The target is a chemotaxis protein, or possibly one domain of it, from an unclassified Candidatus Riflebacteria bacterium. Its binding site is a largely hydrophobic surface assembled from strands, helices and loops.

Target sequence: MIEKNKPLSIVKNESEQAILKARAQALAKEPEKIVPASELLEIITFRLGGETYGIESVYVREVYPLRDFTPLPGVPAFILGIINVRGQILSIVNLKVFFKLPGKGLGDLNKVIILHNNLMKFGLLADEIVGTASVLLSTLQLSLPTITGVGREFMKGITAENLIILDGDKLLNERKMIVHEEIAFTASK

The starting design is a 63-residue minibinder: MKKYNFKTFEEFAEYAIKELGFSKEDANNFRGTFILMKAPYGDEEYIKYMDKLAEAVDKYINQ

Modelled complex:
């Protein structure tokens, strides 16, 4: 009922005032749970090359153990190879190579983060899985002073704790015409 | 003999479906690799690497 501890400035915040009003209404009638959650990103976190990276969980289908994979000779080094996951062929990319990060090779903790959208799945090689985090989109810094070059376009931003957030939409979609080209494919069958 | 010369992902996917027996899903599962491959490379280098990818995938299917 009475909040014993917080200064009046909390009540002056418009979003906090809206939360307090909704809470008072729930106490007067039926319980209602209202959580302020605008632009909250749910993040799966993992290690690449001595840094911690994250990607929004909405883009993640599953985390798959790295097992047998088929190397692809002659392709760029950031393409680790392909795997078969329950009968589906997926490519795996090594973002340490693509971002030119330090690293030794494969280890016992390697996992594949399988990304997906409505059209496709593919894997990102992780050095290890760390866990999950919730991050406010408004708090991301767009300046990435330690990451330059083409890889930067696939990054959404960085948190104050140095968590680098990948842009799953850009990893899964070419900017232009994926939907129109897909329809043309299907029609040619 | 030059088999490929793909300039777009869609050309690779059509080849994989028609000639390699891929499902649409399996072909589309290479889209992310092509997005990343297209970012650092100009058209000539990209086409070369698409040829190598198609060759390697062809060998995988035939094993």
């Amino acid at each position: 009922m009475i909040e014993k501890n917080k200064p009046l400035s909390i009540v002056k915040n418009e979003s906090e005032q809206a939360i307090l009003k909704a809470r008072a209404q729930a106490l007067a009638k039926e319980p209602e749970k209202i959580v302020p959650a605008s632009e909250l990103l749910e993040i799966i976190t993992f290690r690449l090359g001595g840094e911690t990276y994250g990607i929004e969980s909405v883009y993640v289908r599953e985390v798959y153990p790295l097992r047998d994979f088929t190397p692809l000779p002659g392709v760029p080094a950031f393409i680790l190879g392909i795997i078969n996951v329950r009968g589906q062929i997926l490519s795996i990319v090594n973002l340490k190579v693509f971002f030119k990060l330090p690293g030794k090779g494969l280890g016992d903790l390697n996992k594949v983060i399988i990304l997906h959208n409505n059209l496709m799945k593919f894997g990102l090689l992780a050095d290890e899985i760390v866990g999950t985090a919730s991050v406010l989109l408004s708090t991301l810094q767009l300046s990435l002073p330690t990451i330059t070059g083409v890889g930067r376009e696939f990054m959404k931003g960085i948190t104050a704790e140095n968590l680098i957030i990948l842009d799953g939409d850009k990893l899964l979609n070419e900017r232009k015409m994926i939907v129109h080209e897909e329809i043309a494919f299907t029609a040619s069958k | 003999m030059k088999k490929y010369n793909f300039k777009t992902f869609e050309e690779f996917a059509e080849y994989a479906i028609k000639e390699l027996g891929f499902s649409k899903e399996d072909a589309n599962n290479f889209r992310g690799t092509f997005i990343l491959m297209k970012a650092p490379y100009g058209d000539e280098e990209y086409i070369k690497y698409m040829d190598k990818l198609a060759e390697a995938v062809d060998k995988y299917i035939n094993q």

The binder meets the site mainly through its second and third helices. All structures and binding effects described here are computed predictions, with no measurement behind them. Each design is built from, and compared with, the best one so far, called the template. Residues numbered 70 and above belong to the target, and lower numbers to the binder.

## Met37Thr

What happens when Met37Thr shortens a side chain in helix 2?

Prediction: The mutation destabilizes the complex. Methionine rests against the target's Pro76, Phe78 and Ile79, whereas threonine only grazes them, probably leaving this hydrophobic patch underfilled. A hydrogen bond from the binder's Asn29 backbone to target Ser91 also disappears.

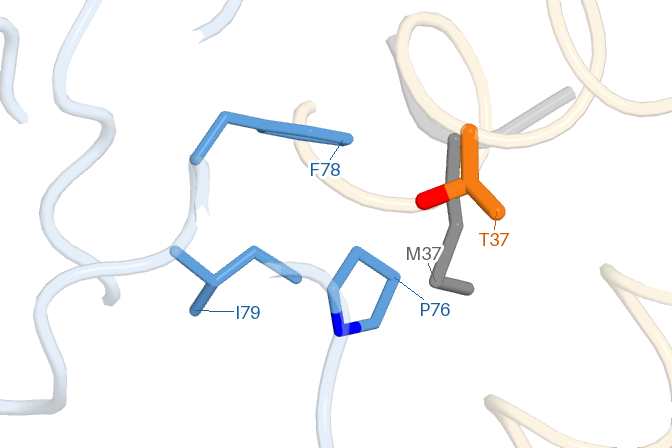
Met37Thr, with the old side chain in gray, the new one in orange, and target Pro76, Phe78 and Ile79 in blue. Here and below, any dashes link polar atoms that lie close in one sampled model; the discussion ignores those that don't recur across predictions.

## Asp26Thr, Asn29Asp and Tyr60Ala

How do Asp26Thr and Asn29Asp in helix 2 combine with Tyr60Ala in helix 3?

Prediction: Together they strongly destabilize the complex, and the binder cannot be placed reliably. In the template, Asp26 and Asn29 hydrogen-bond to the target backbone, while Tyr60 covers Thr70 and Ile82. Disturbing either region could be responsible.

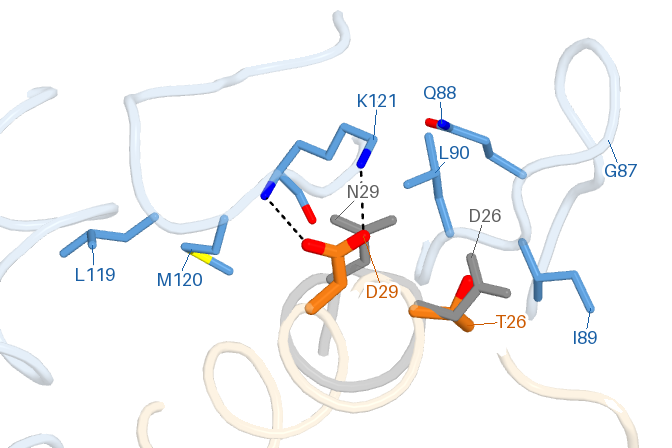
Asn29Asp and Asp26Thr near target Gln88, Ile89, Leu90 and Lys121.

## Asn29Ser

What does the smaller polar side chain of Asn29Ser do?

Prediction: Stability is essentially unchanged, and the template stays. Serine keeps the hydrogen bonds to the target's Ile89 backbone and Ser91, along with the Leu90 contact. It lets go of Lys121, while binder Asn28 picks up target Met120, suggesting that the Lys121 interactions are dispensable or can be offset.

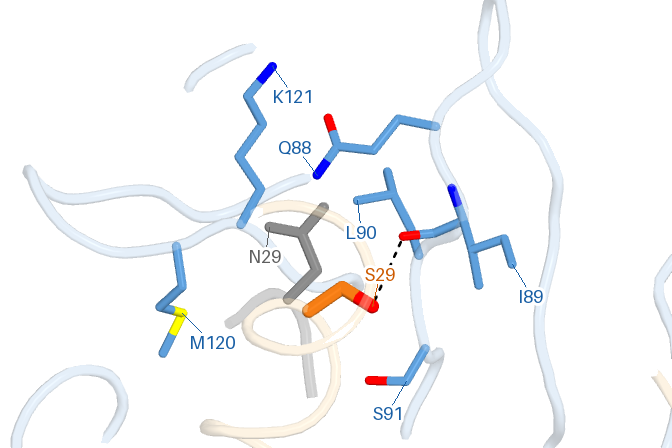
Asn29Ser beside target Ile89, Leu90, Ser91 and Lys121.

## Glu10Leu, Tyr41Ile and Lys52Ile

What if Glu10Leu, Tyr41Ile and Lys52Ile put an aliphatic residue into each helix?

Prediction: The complex is greatly destabilized, with no dependable binding geometry. Glu10 has no lasting target contact in the template, Tyr41 lies against Pro76 and Phe78, and Lys52 touches Gly74. Losing the aromatic ring is a plausible cause, though this design does not isolate it.

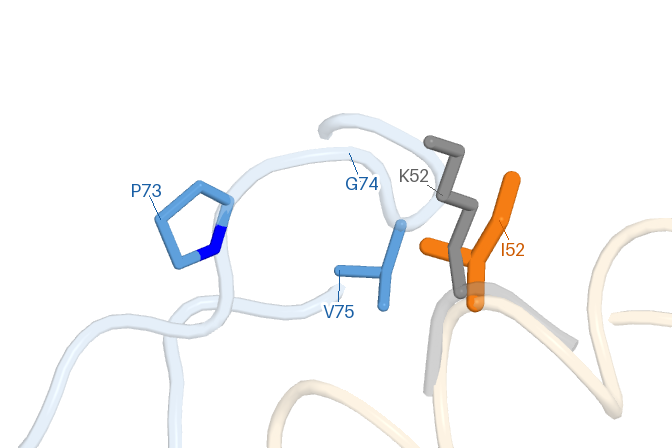
Lys52Ile next to target Pro73, Gly74 and Val75.

## Phe30Leu, Ile35Ala and Leu36Phe

How does helix 2 respond when Phe30Leu, Ile35Ala and Leu36Phe redistribute its hydrophobic bulk?

Prediction: A large destabilization follows, leaving the binder's position uncertain. Originally, Phe30 meets the target's Ile82, Ile89 and Ser91, Ile35 lies along Phe154 and Leu172 through Glu174, and Leu36 nestles among Phe78, Val93, Phe98 and Phe154. All the replacements are nonpolar, so size and shape probably matter at one or more of these positions.

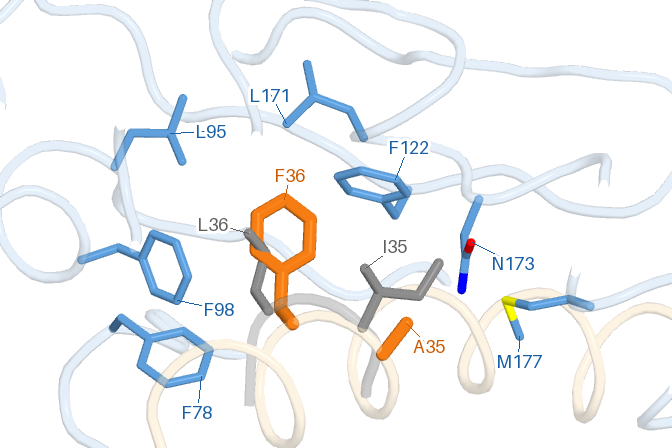
Leu36Phe and Ile35Ala among target Phe78, Phe98, Phe122 and Leu171.

## Ala56Leu

What comes of enlarging a helix 3 side chain with Ala56Leu?

Prediction: The change destabilizes the complex. Leucine retains target Leu72 and reaches Pro73. Elsewhere, binder Glu25 gains a salt bridge to Lys121 and Lys52 meets Val75, but the Asn29 backbone loses its bond to Ser91. The extra bulk may nudge the binder out of its preferred seat.

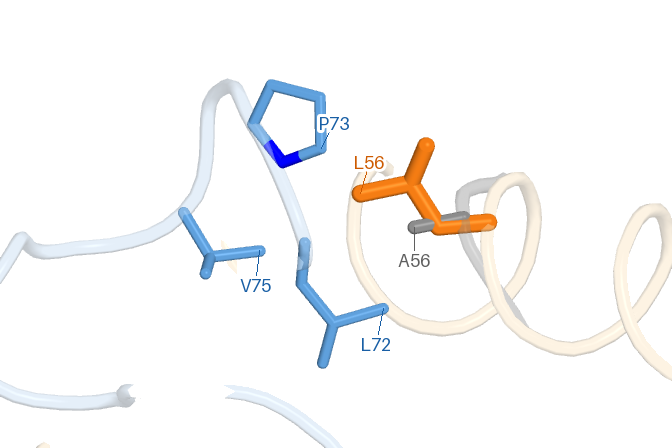
Ala56Leu with target Leu72, Pro73 and Val75.

## Thr33Ser

Does removing a methyl group from helix 2 with Thr33Ser make a difference?

Prediction: Yes, it destabilizes the complex. Both residues touch target Ile79 and hydrogen-bond to Ser91, so the contacts alone do not explain the result. The methyl group may supply useful nonpolar packing.

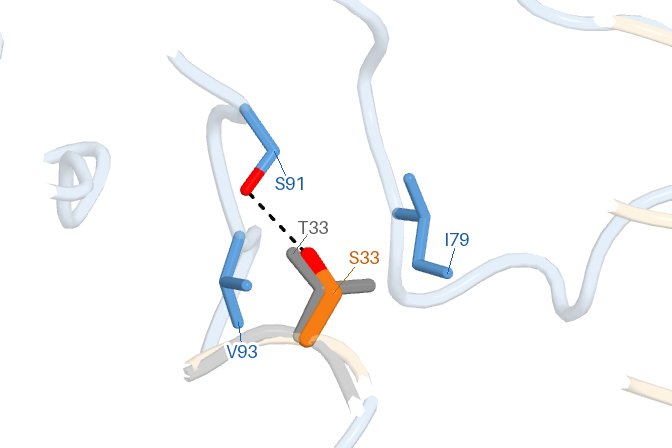
Thr33Ser beside target Ile79, Ser91 and Val93.

## Leu36Gln

What is the effect of introducing an amide with Leu36Gln?

Prediction: This mutation alone severely destabilizes the complex, and no convincing bound arrangement emerges. Leu36 occupies the target pocket lined by Phe78, Val93, Phe98 and Phe154. Glutamine would likely have to shed water there without finding hydrogen-bond partners in return.

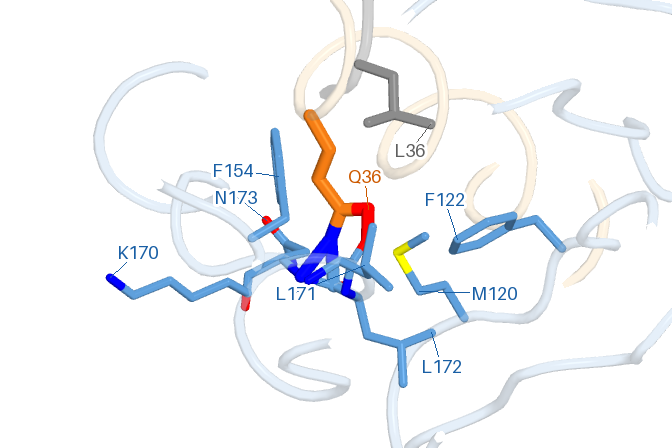
Leu36Gln with target Phe122, Phe154, Leu171 and Leu172.

## Arg31Ala, Leu36Met and Leu53Gln

How does a design carrying Arg31Ala, Leu36Met and Leu53Gln fare?

Prediction: Its complex is sharply destabilized, and the new contacts cannot be trusted. In the template, Arg31 leans on target Met120, Leu36 fills the aromatic pocket, and Leu53 in helix 3 covers Val75. A more flexible pocket residue or a polar group beside valine could each be costly, as could trimming the arginine.

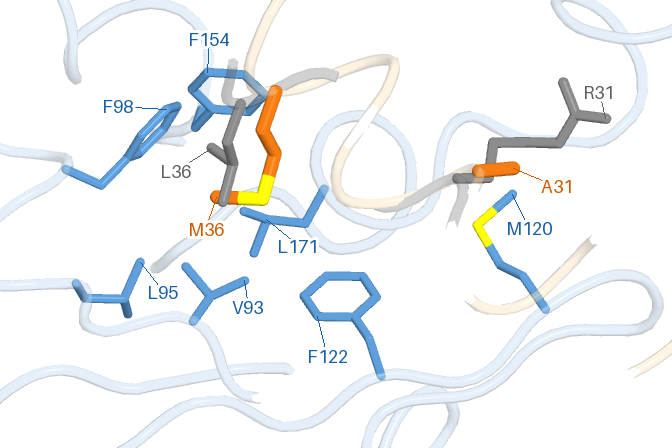
Leu36Met and Arg31Ala near target Val93, Phe98, Met120 and Phe154.

## Lys52Arg

What if Lys52Arg exchanges one positive side chain for another in helix 3?

Prediction: The swap is destabilizing. Arginine keeps the contact with target Gly74 and adds a hydrogen bond to its backbone, while binder Asn29 loses its backbone bond to Ser91. The new bond may be worth less than the interaction it accompanies the loss of.

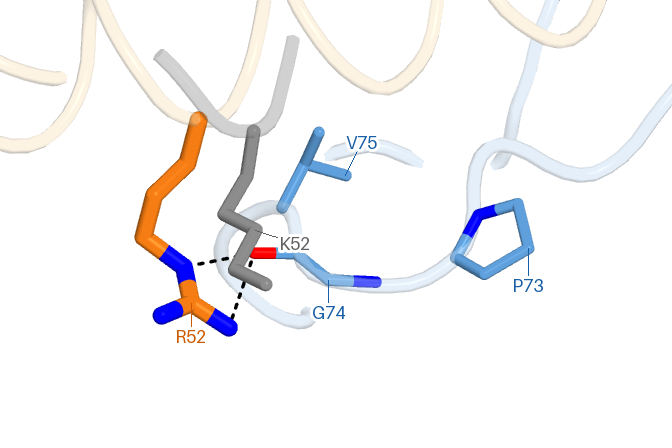
Lys52Arg alongside target Pro73, Gly74 and Val75.

## Gly32Ser

What happens when Gly32Ser adds a small side chain to helix 2?

Prediction: Serine destabilizes the complex. Glycine only brushes the target's Met120, Phe122 and Leu171, whereas serine presses against Phe122 and hydrogen-bonds to the Leu171 backbone. The bond between binder Asn29 and Ser91 is lost again, suggesting that the helix must shift to make room.

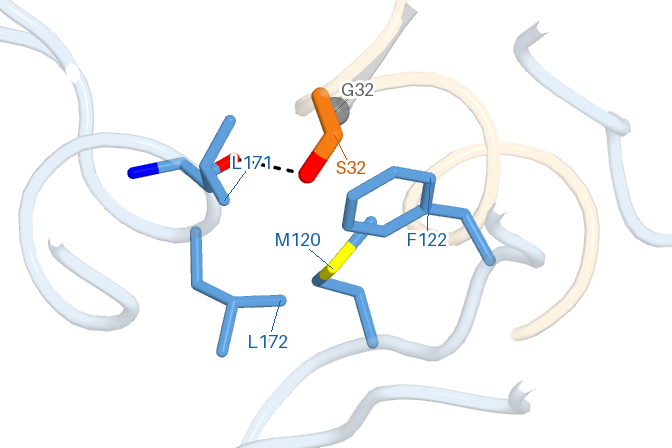
Gly32Ser facing target Met120, Phe122 and Leu171.

## Ala39Met

How does the longer reach of Ala39Met, late in helix 2, affect binding?

Prediction: It destabilizes the complex. Alanine touches target Phe154, and methionine extends to Val150 and Glu153 as well, but the Asn29 backbone bond to Ser91 goes missing. A small residue may let the helix settle more comfortably.

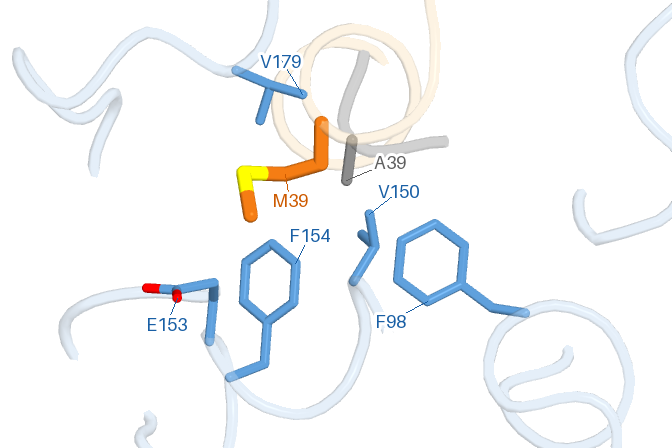
Ala39Met near target Val150, Glu153 and Phe154.

## Tyr60Arg

What follows when Tyr60Arg trades a ring for a charge in helix 3?

Prediction: The complex is destabilized. Arginine still reaches target Thr70 but gives up Ile82. Tyrosine's broad ring is probably the better cover for that hydrophobic side chain.

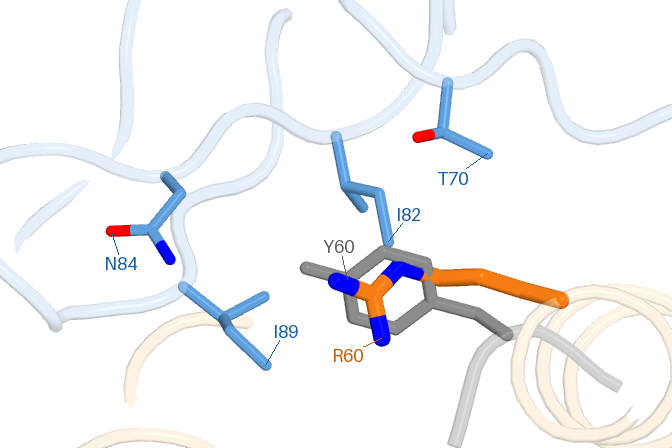
Tyr60Arg with target Thr70, Ile82 and Ile89.

## Gly32Arg

What does Gly32Arg, with its long, charged side chain, do to the interface?

Prediction: It destabilizes the complex drastically, leaving no credible binding mode. Glycine sits close to target Met120, Phe122 and Leu171. With serine unfavorable and arginine much more so, limited space is the likeliest explanation.

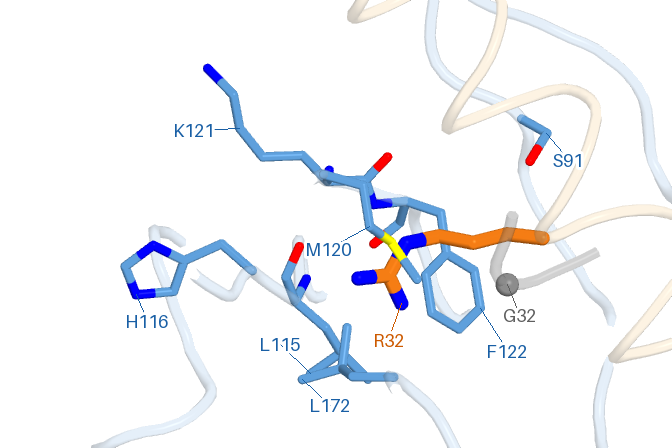
Gly32Arg laid onto the template's pose, near target Met120, Lys121 and Phe122.

## Thr33Val

What if Thr33Val replaces a hydroxyl with a methyl group?

Prediction: The mutation strongly stabilizes the complex, and this design becomes the template. Valine keeps the contact with target Ile79 and gives up the hydrogen bond to Ser91. Serine, threonine and valine now rank in order of increasing hydrophobicity, which suggests that this spot rewards nonpolar surface. A buried hydroxyl can cost more in lost hydration than its hydrogen bond repays.

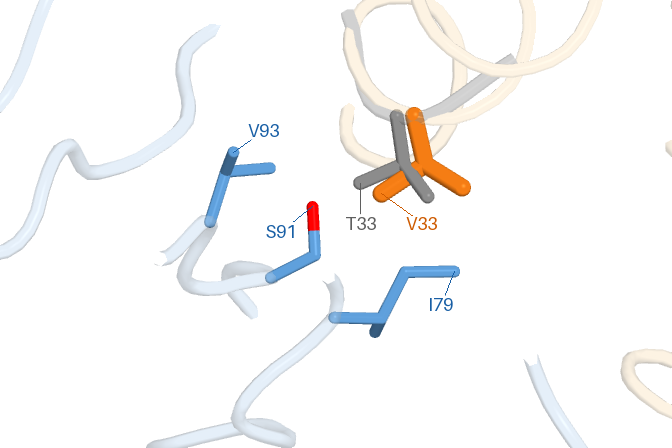
Thr33Val beside target Ile79, Ser91 and Val93.

## Lys24Glu, Pro40Ala and Ile61Ala

With Val33 in place, what do Lys24Glu, Pro40Ala and Ile61Ala do?

Prediction: They stabilize the complex, and all three join the template. Positions 24 and 61 make no persistent target contact before or after, and Ala40 touches Phe98 as proline did. Elsewhere, binder Phe34 gains contact with Glu174, Tyr41 with Phe78, and Tyr60 with Ile89, while Tyr49 loses Val75. Removing proline may relax helix 2, but no single mutation can take the credit.

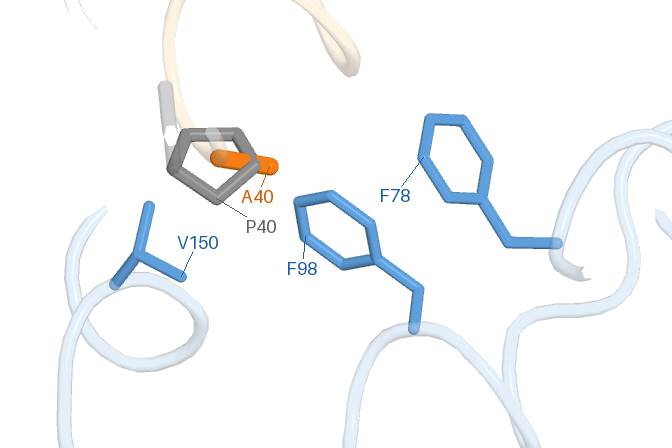
Pro40Ala near target Phe78, Phe98 and Val150.

## Phe30Tyr, Lys38Thr and Ala39Ile

How do Phe30Tyr, Lys38Thr and Ala39Ile, all in helix 2, work out?

Prediction: The trio greatly destabilizes the complex, leaving its geometry unresolved, and is not kept. In the template, Phe30 lies against target Ile82 and Ile89, Ala39 meets Phe154, and Lys38 has no regular target partner. A hydroxyl among isoleucines or added bulk at position 39 could be to blame, the latter echoing Ala39Met.

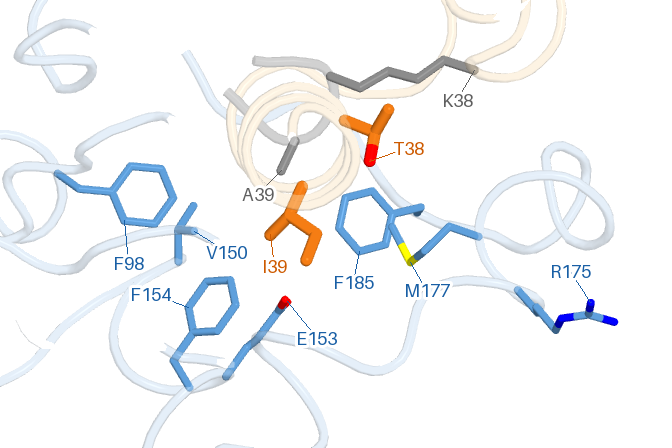
Ala39Ile and Lys38Thr near target Val150, Glu153 and Phe154.

## The resulting binder

The best design carries Thr33Val together with Lys24Glu, Pro40Ala and Ile61Ala. These mutations are predicted to stabilize the complex greatly relative to the start, and the interface is modelled with confidence.

Final sequence: MKKYNFKTFEEFAEYAIKELGFSEEDANNFRGVFILMKAAYGDEEYIKYMDKLAEAVDKYANQ

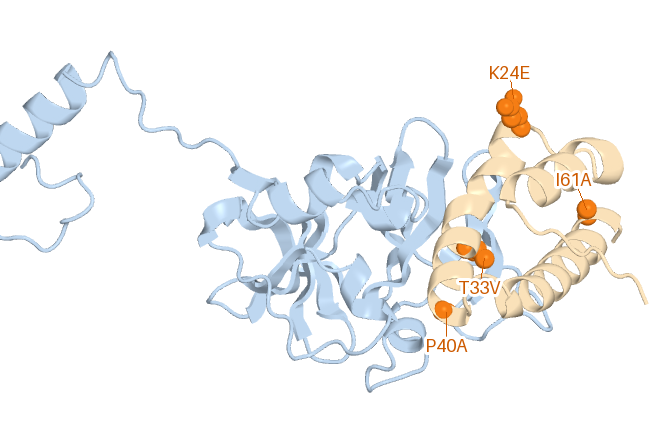
The final complex, with the target in pale blue, the binder in pale orange and the mutated side chains as orange spheres.

## What this target wants

The predictions favor a closely fitted hydrophobic face on binder helix 2. The clearest preferences are valine at 33 against target Ile79, leucine at 36 in the phenylalanine-rich pocket, and a long nonpolar side chain such as methionine at 37. In helix 3, tyrosine at 60 is preferred over arginine for covering target Ile82. Binder Phe30, Ile35 and Tyr41 extend this surface, although they are only ever changed in combinations. Alanine at 40 likewise appears only within a favorable group.

At the polar edge, binder Asp26 and Asn29 hydrogen-bond to the target backbone, and serine is predicted to serve about as well at 29. Small residues are favored where the helices appear to have little room, with glycine at 32 and alanine at 39 and 56.

The predictions argue against polar side chains at 33 and 36, a short polar one at 37, and extra bulk at the small positions. Added contacts and hydrogen bonds do not guarantee a gain in predicted stability, since here they repeatedly come with a loss elsewhere in the interface.